# Design Review: A Nanobody against a Bacillota ACT Domain-Containing Protein

## The target and its site

The target is an ACT domain-containing protein from Bacillota, and the sequence below may be only one domain of it. ACT domains are best known as small regulatory modules that often bind amino acids.

Target sequence: MVIKNTNRPQDKGTFIVHDREINAKNVISGISCDKDFTVINIKKYLMNRQVGFTRKILGVLEDNNISFDHMPSGIDTISIVMRSKQIQNKETKVLNEIRQKCDVDELSIEHDLAILMIVGEGMNKVIGTANKITHALAESKINLKMINQGASEISMMFGIHVDDAEKAVLSTYEFCYHGVALKNLCNKN

The binder is a nanobody of 125 residues. Its residues are numbered sequentially along the chain shown, not by an antibody scheme.

Starting nanobody: QVQLVESGGGSVQAGGSLRLSCAASGTTLGKFIVGWFRQAPGKEREGVAALFSPRGKTYYADSVKGRFTVSLDNAKNTVYLQMNSLKPEDTALYYCAALVLRLEDGRIQGPKEYWGQGTQVTVSA

Computed backbone of the complex, before any changes:
């Protein structure tokens, strides 16, 4: 249950806003959503036994003069997130080279990706920040294609469809800064 | 460029009603967060009501809940504040404000705030 404190201009006789809502307003320093990304998804079973597998993938990108922005990875998966411009007119060639040179088990590509980026220096210290953000996106009916948090835990990335970009920024802002949104409109808070 | 223009203020006796309007140009209010704020002489500006358009959710200060209603007319690109059962304590300069997203080279950054010039509401006992 929400416990209000200062999220709305009211006297101290009201119930207190939940601590997570208060801490979220102090944790997040920036929200942005950048459009025009493409992601290549790669799966390789038993990838931890494949010496040089990632190097081979990056070698294909280098040979095709492609810069990428992010490379989130799991146990048997690598996703390569790049500006769509980087792979423009190169897609078939790059995918074929990956298939031929890297012995991947699954390979796919997705276009029309936007990256919702959320930055905050206290983000790694507030339990439930990721849950609060994903809840806000779900309530706005935004499908998450990718979730990644950096090792330092001061930034989070969410892959979404480009058409959801504006809604995603506003939904994250509203939900994470619920009473703070009203306060920020009043300035100085 | 975004502009917000308030109207509908005036003087009314306690218990009366007023409807404030905020017409916007340079942006579409139905996509963003829009709010009403007020400032009485000698007091800090306070939030009165807000509309979060992505989910259609409204927020009200406890002092006005049940008496004030915020709404949006998308066709007129205008947000309204219907103020009923007005009290002398509601006397203030009322501002419309909007949080509007910035778009730079395919990148959407967190919202920028825009303010109207305000409309005076005076409630006599």

None of these binders was made or tested in the laboratory; every structure and every binding effect described here is a computed prediction.

The site has three kinds of surface. A helical face offers greasy contacts at the target's Ala165, Val169, Leu170 and Tyr173, with Leu185 close by. Acidic residues, Glu139, Glu166 and Glu174, sit around that face. An exposed strand, Ile31 to Asp34, offers its backbone for pairing.

In the starting model, CDR1 and CDR2 of the nanobody covered the helical face, with Phe32, Ile33, Phe52 and Pro54 all against the target's Leu170. Binder Arg55 formed a salt bridge with target Glu139. CDR3 ran along the strand, where Ile108 and Gly110 made backbone hydrogen bonds to Cys33 and Ile31. This starting design was the first reference.

## The base of CDR3 and the tip of CDR1

The first mutant carried L99F, in CDR3. L99F was expected to weaken binding, so the reference stayed. Leu99 had rested against the target's Leu185, one greasy side chain on another. Phenylalanine is also greasy but larger, and the modelling returned no dependable pose for it. The extra bulk may have been hard to fit here.

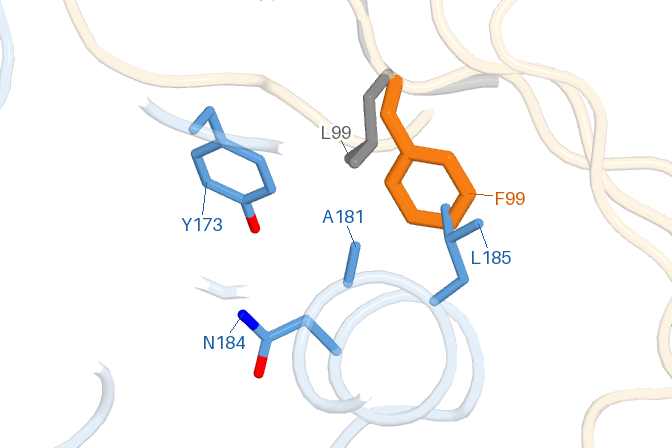
Close-up of L99F laid onto the earlier design's pose, with the old side chain in gray, the new one in orange and the target's Tyr173, Ala181, Asn184 and Leu185 in blue. In every panel, a dashed line is a polar contact in that particular model; the description keeps to bonds found in a majority of the models.

The next mutant paired I33L in CDR1 with Q109S in CDR3. Affinity annotation (I33L/Q109S): a predicted decline from the reference, which was kept. Ile33 had packed against the target's Leu170, while Gln109 made only slight contact with Ile31 and Ser32. No reliable pose came back, so the new contacts are unknown. Leucine matches isoleucine in greasiness and nearly in shape, so the old contacts do not explain the loss, and the pair cannot be separated.

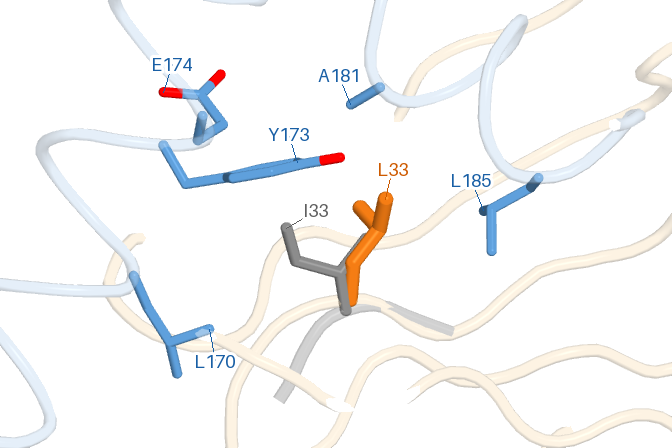
Close-up of I33L laid onto the earlier design's pose, with the target's Leu170, Tyr173, Glu174, Ala181 and Leu185.

Y59R in CDR2 and E113F in CDR3 came together in the following mutant. Predicted binding after Y59R/E113F was worse than that of the reference, and neither substitution was carried forward. Tyr59 had hydrogen-bonded to the target's Glu174 and His178 and packed against both; Glu113 had no lasting target contact. The mutant's pose could not be trusted. Losing the tyrosine's contacts may have contributed, but E113F could also have done harm.

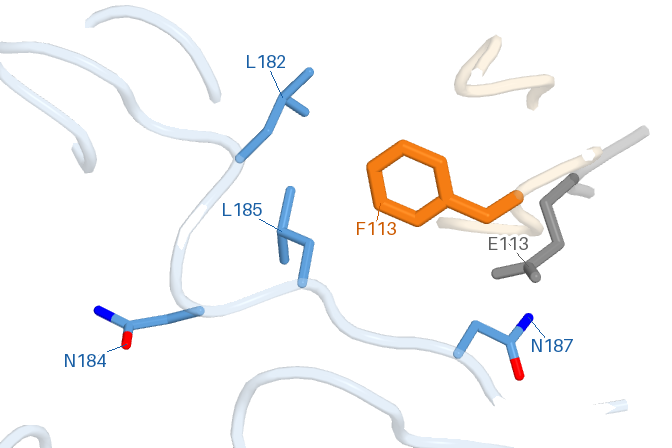
Close-up of E113F, with the target's Leu182, Asn184, Leu185 and Asn187.

## The CDR3 strand and the CDR2 arginine

Two CDR3 positions changed in the L99S/I108S mutant. It would seem that L99S/I108S left predicted affinity for the target lower, and the reference stood. Leu99 had covered the target's Leu185. Ile108 had lain on Lys35, Ala165 and Glu166, while its backbone hydrogen-bonded to Cys33. Serine is small and polar, so both changes removed greasy surface, a likely reason for the loss. The model gave no trustworthy pose, and the two effects were not isolated.

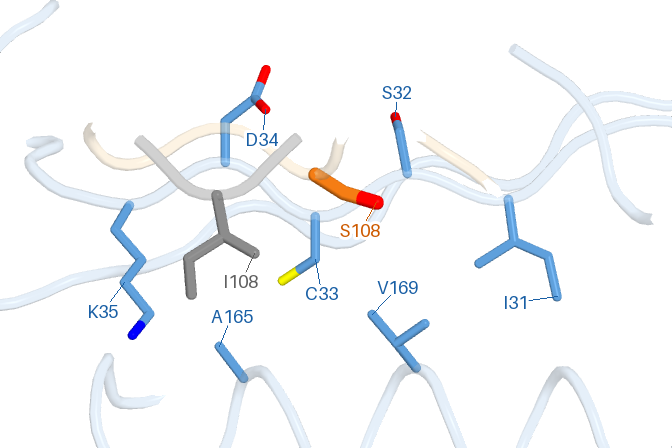
Close-up of I108S, with the target's Ile31, Ser32, Cys33, Asp34, Lys35, Ala165 and Val169.

The next mutant joined R55H in CDR2 to L101I in CDR3. Computed for R55H/L101I: weaker binding to the target, with the reference unchanged. Arg55 had formed a salt bridge with the target's Glu139 and packed against it and Phe175. Leu101 had packed on Glu166, Val169 and Leu170. Histidine is shorter than arginine and less reliably charged, which may have cost the salt bridge. No firm pose was available to confirm this, and L101I may share the blame.

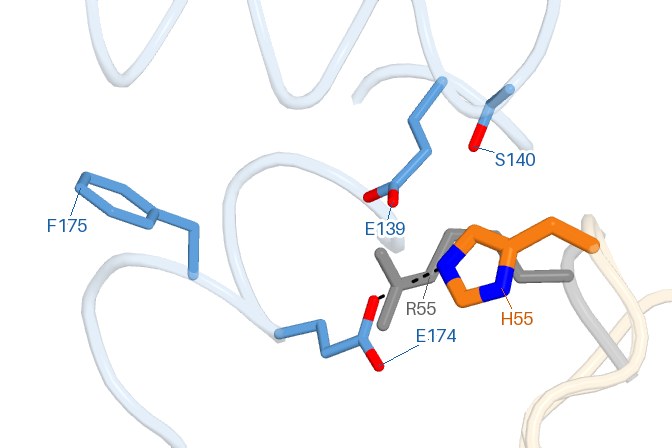
Close-up of R55H, with the target's Glu139, Ser140, Glu174 and Phe175.

Position 33 was then changed alone, to tyrosine. It was the I33Y variant whose binding was assessed here, and that binding was predicted to be weaker than the reference's, so Ile33 remained. The isoleucine had packed on the target's Leu170. Tyrosine is bulkier and brings a polar hydroxyl to this greasy contact, either of which could be unwelcome. Its own contacts could not be assigned with any confidence.

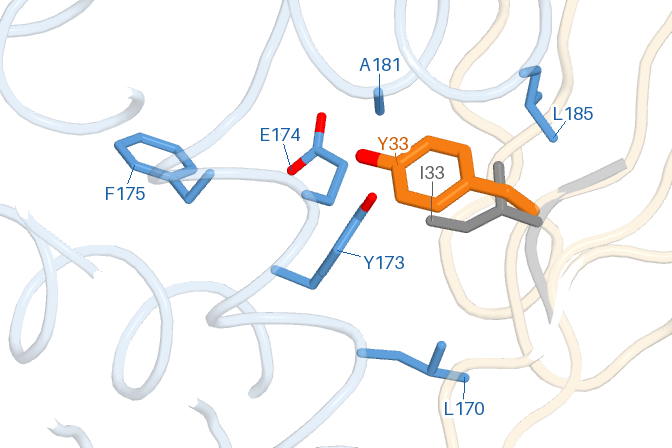
Close-up of I33Y laid onto the earlier design's pose, with the target's Leu170, Tyr173, Glu174, Phe175, Ala181 and Leu185.

## The helical face, from CDR1 to CDR3

F32A in CDR1 and I108L in CDR3 formed the next mutant. F32A/I108L was expected to leave binding about as it was, so it did not replace the reference. Phe32 had packed on the target's Leu170, and alanine scarcely reached it. Leu108 kept the backbone hydrogen bond to Cys33 and the packing on Ala165 and Glu166, exchanging Lys35 for Cys33. The pose shifted: Arg55 gained a hydrogen bond to Ser140, while Gly106 lost its backbone bond to Lys35. Gains and losses may have roughly balanced, and two aliphatic side chains of similar size behaved alike at position 108.

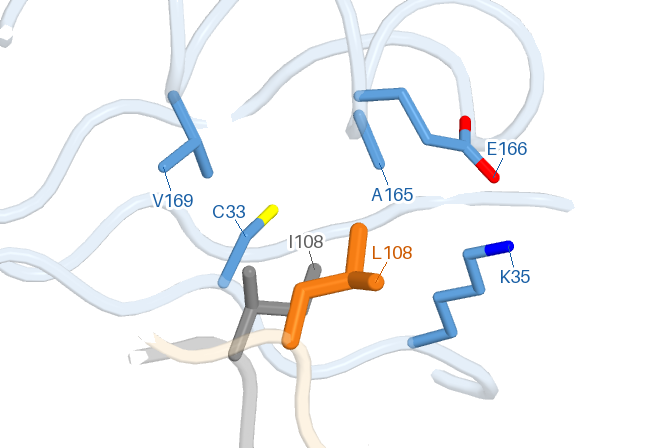
Close-up of I108L with the old binder laid onto the new pose, and the target's Cys33, Lys35, Ala165, Glu166 and Val169.

The following mutant combined I33E in CDR1 with K57Y in CDR2. Affinity annotation (I33E/K57Y): a predicted decline from the reference, which was retained. Ile33 had packed on the target's Leu170, and Lys57 had lightly touched Glu174. Placing a negative charge against a leucine is a plausible cause of the loss. K57Y also removed a positive charge near an acid, though, and without a dependable pose the two cannot be told apart.

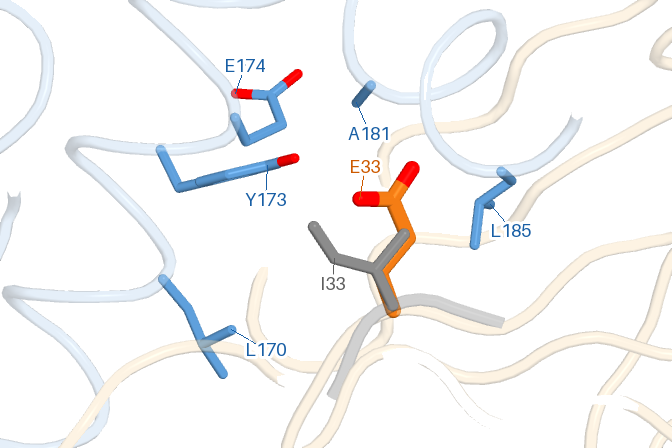
Close-up of I33E laid onto the earlier design's pose, with the target's Leu170, Tyr173, Glu174, Ala181 and Leu185.

G106N, in CDR3, was modelled alone. Predicted binding after G106N was on par with that of the reference, so glycine stayed. Gly106 had made a backbone hydrogen bond to the target's Lys35. Asparagine kept that bond and added a hydrogen bond and packing at Asp36. The pose moved, however, and framework Phe37 lost its contact with Leu185, which may have offset the gain.

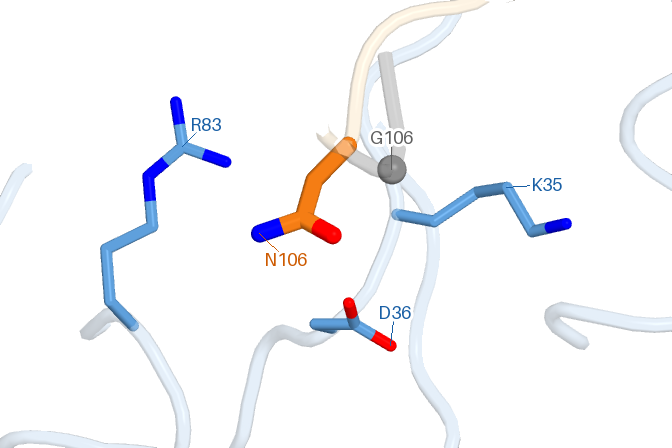
Close-up of G106N, with the target's Lys35, Asp36 and Arg83.

F32Q in CDR1 and P111V in CDR3 were introduced together. It would seem that F32Q/P111V left affinity for the target much higher, by prediction, and this mutant became the new reference. Gln32 made only slight contact with the target's Leu170, where Phe32 had packed. Val111 kept the packing on Tyr173 that Pro111 had provided. In the shifted pose, Phe52 gained Tyr177, while Gly106 lost its backbone bond to Lys35 and Ile108 its packing there. These contacts do not account for so large a gain, and it cannot be assigned to either substitution.

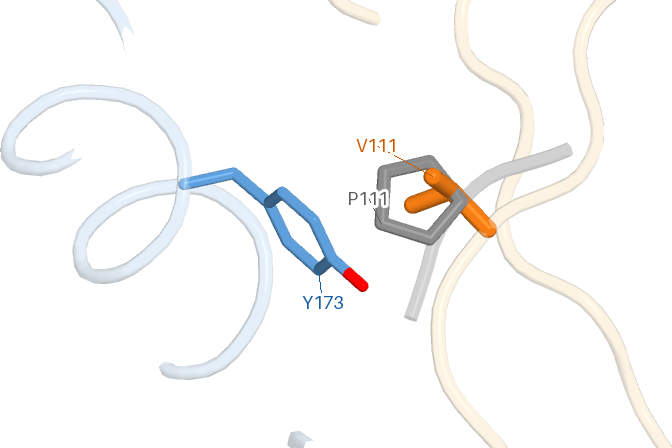
Close-up of P111V, with the target's Tyr173.

## The CDR2 tip and its neighbours

P54L, in CDR2, was the only change in the next mutant. Computed for P54L: tighter binding to the target, a plain gain, and P54L joined F32Q/P111V in the reference. Pro54 had packed on the target's Lys167 and Leu170; Leu54 packed on Glu166 and Lys167. Around it, Phe52 gained packing on Leu170 and Ser171, and the Arg55 side chain gained a hydrogen bond to the backbone of Glu139. Some contacts went, including Ile33 with Tyr173 and Phe52 with Tyr177. Leucine is more flexible than proline, which may have let this loop settle better.

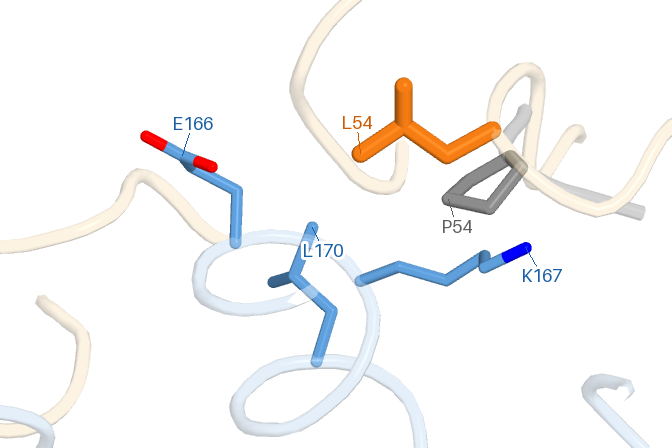
Close-up of P54L, with the target's Glu166, Lys167 and Leu170.

The next mutant coupled K31R in CDR1 with I108F in CDR3. It was the K31R/I108F variant whose binding was assessed here, and that binding was predicted to be far weaker than the reference's; neither change was kept. Lys31 had lightly touched the target's Leu170. Ile108 had packed on Cys33, Ala165, Glu166 and Val169, with its backbone bonded to Cys33. The model offered no pose worth reading. A large aromatic ring may have been too big for the space isoleucine filled, but this mutant alone could not separate the two changes.

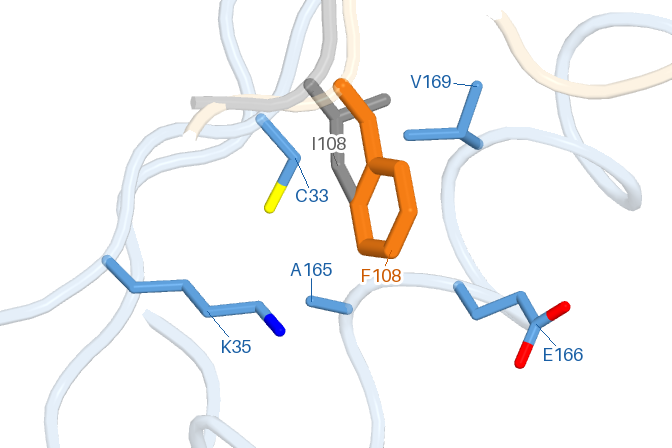
Close-up of I108F, with the target's Cys33, Lys35, Ala165, Glu166 and Val169.

S53P, also in CDR2, was modelled next. S53P was expected to leave binding as it was, and the reference kept its serine. Neither Ser53 nor Pro53 held a steady contact with the target, although the pose shifted somewhat. With no direct contact to gain or lose, a small effect is unsurprising.

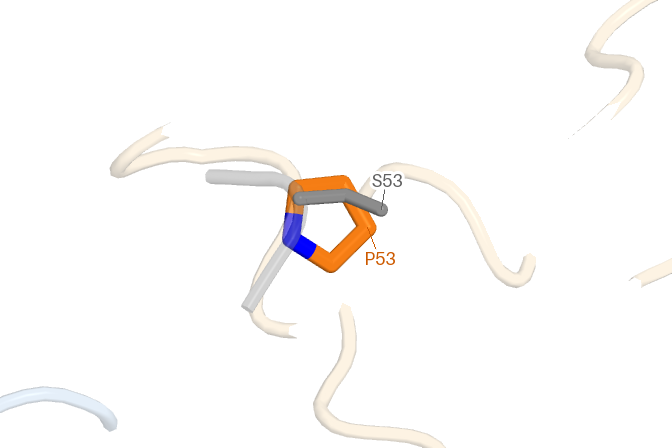
Close-up of S53P, where no target residue is close enough to be drawn.

K31R then appeared without a partner. Affinity annotation (K31R): no predicted departure from the reference, which was left unchanged. Lys31 had brushed the target's Leu170, whereas Arg31 formed a salt bridge with Glu166 in a shifted pose. Lysine already carried a positive charge here, which may be why arginine added little. This result also points to I108F as the likelier source of the large loss in the K31R/I108F pair, unless the two interacted.

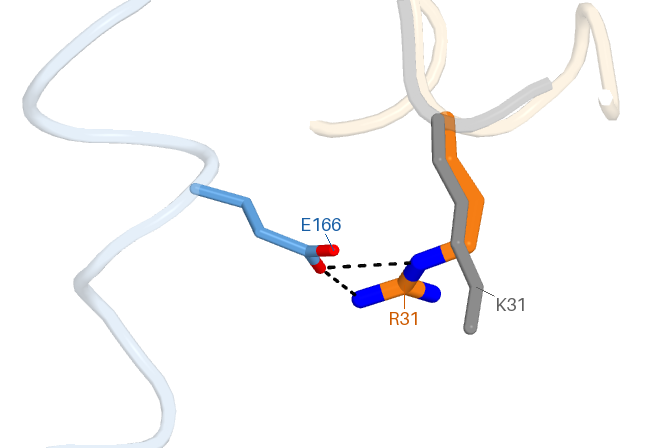
Close-up of K31R, with the target's Glu166.

## The loop supports and the central contacts

A98I altered a CDR3 residue with no steady target contact. Predicted binding after A98I was worse than that of the reference, so alanine was kept. Ile98 made no steady contact either, but the pose shifted: Leu54 lost its packing on the target's Glu166, and Arg55 its packing on Lys167. The larger side chain may have disturbed the binder's own loops and so acted at a distance.

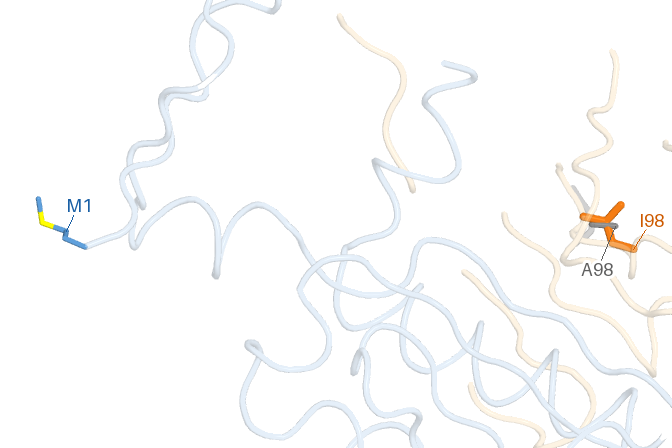
Close-up of A98I, with the target's Met1.

I33W returned to CDR1. It would seem that I33W left affinity for the target far lower, by prediction, and Ile33 stayed in the reference. Ile33 had packed on Leu170 and Glu174; Trp33 packed instead on Ala181, Leu182 and Leu185. Leu54 gained Leu170, and Glu113 gained a salt bridge with Lys188. Yet Arg55 lost its hydrogen bonds to Ser140 and the backbone of Glu139. Tryptophan's bulk probably forced the shift, so its new greasy contacts came at the expense of others.

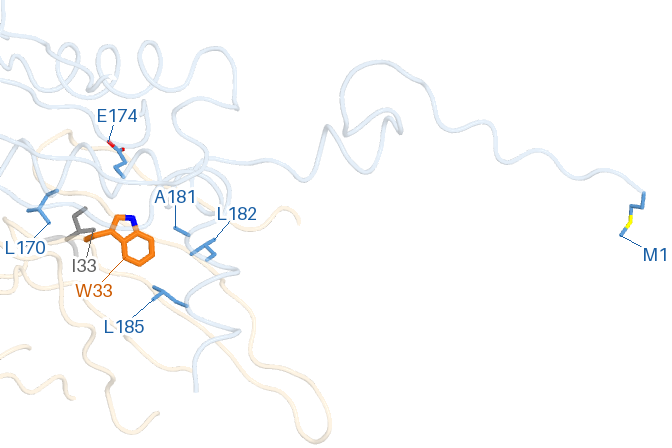
Close-up of I33W, with the target's Met1, Leu170, Glu174, Ala181, Leu182 and Leu185.

The next mutant joined V34W in CDR1 to R55Y in CDR2. Computed for V34W/R55Y: far weaker binding to the target, and the reference was retained. Position 34 had no steady target contact before or after. Arg55 had formed a salt bridge with Glu174, hydrogen-bonded to Ser140 and the backbone of Glu139, and packed on Glu139, Ser140 and Lys167. Tyr55 kept only the packing on Lys167. Lys31 gained a salt bridge with Glu166. Tyrosine lacks arginine's positive charge, which probably mattered beside these acids, though V34W may have added to the loss.

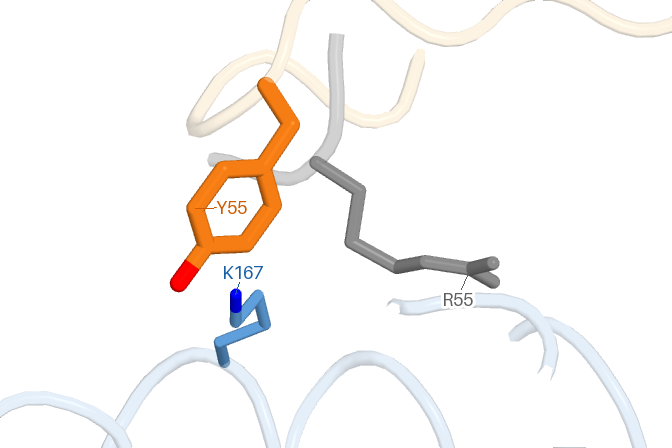
Close-up of R55Y with the old binder laid onto the new pose, and the target's Lys167.

## The final design

The best design overall was the reference carrying F32Q/P54L/P111V, predicted to bind far better than the starting nanobody. Its modelled interface merits only moderate confidence.

Final nanobody: QVQLVESGGGSVQAGGSLRLSCAASGTTLGKQIVGWFRQAPGKEREGVAALFSLRGKTYYADSVKGRFTVSLDNAKNTVYLQMNSLKPEDTALYYCAALVLRLEDGRIQGVKEYWGQGTQVTVSA

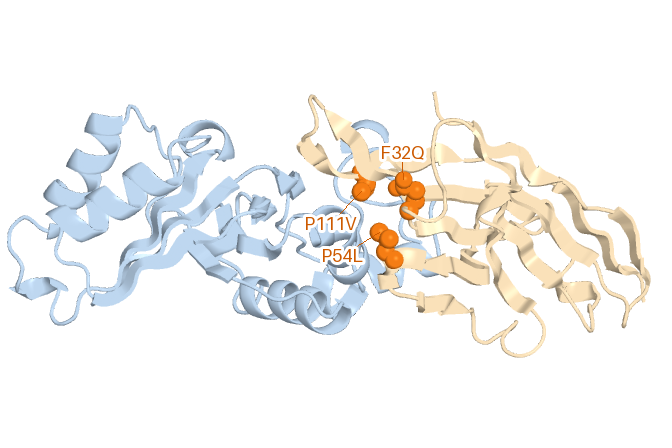
The whole final complex, with the target in pale blue, the binder in pale orange and the side chains that differ from the start as orange spheres.

## What this target wants from a binder

The predictions favor a compact, greasy core on the target's helical face. At binder position 33 that means isoleucine: tyrosine and tryptophan each lost alone, while leucine and glutamate lost only in pairs, so the case against those two is less certain. Phe52 and Leu101 complete this core in the final model. Position 108 appears to need a mid-sized aliphatic residue. Leucine was tolerated alongside F32A, whereas mutants containing serine or phenylalanine did worse.

Beside the core, the predictions favor a long, positively charged side chain at position 55, where arginine can reach the target's Glu139, Ser140 and Glu174. Histidine and tyrosine both came with losses, though each had a partner. Tyr59, hydrogen-bonded to Glu174, also seems worth keeping, again on paired evidence. Leucine is favored over proline at position 54. Along the target's strand, the backbone bonds from Ile108 and Gly110 to Cys33 and Ile31 are worth preserving.

Position 32 seems not to need an aromatic ring: alanine and glutamine both appeared in mutants that held or gained. Glutamine with Val111 is the favored combination, but their separate shares are unknown. Positions 31, 53 and 106 tolerated the single changes modelled there without a predicted gain.

What to avoid is bulk where space looks limited, as with phenylalanine at 99 or isoleucine at 98, and any new contact that costs Arg55 its own. Several substitutions added contacts without improving predicted binding, so a new contact is best judged by what the rest of the interface gives up for it.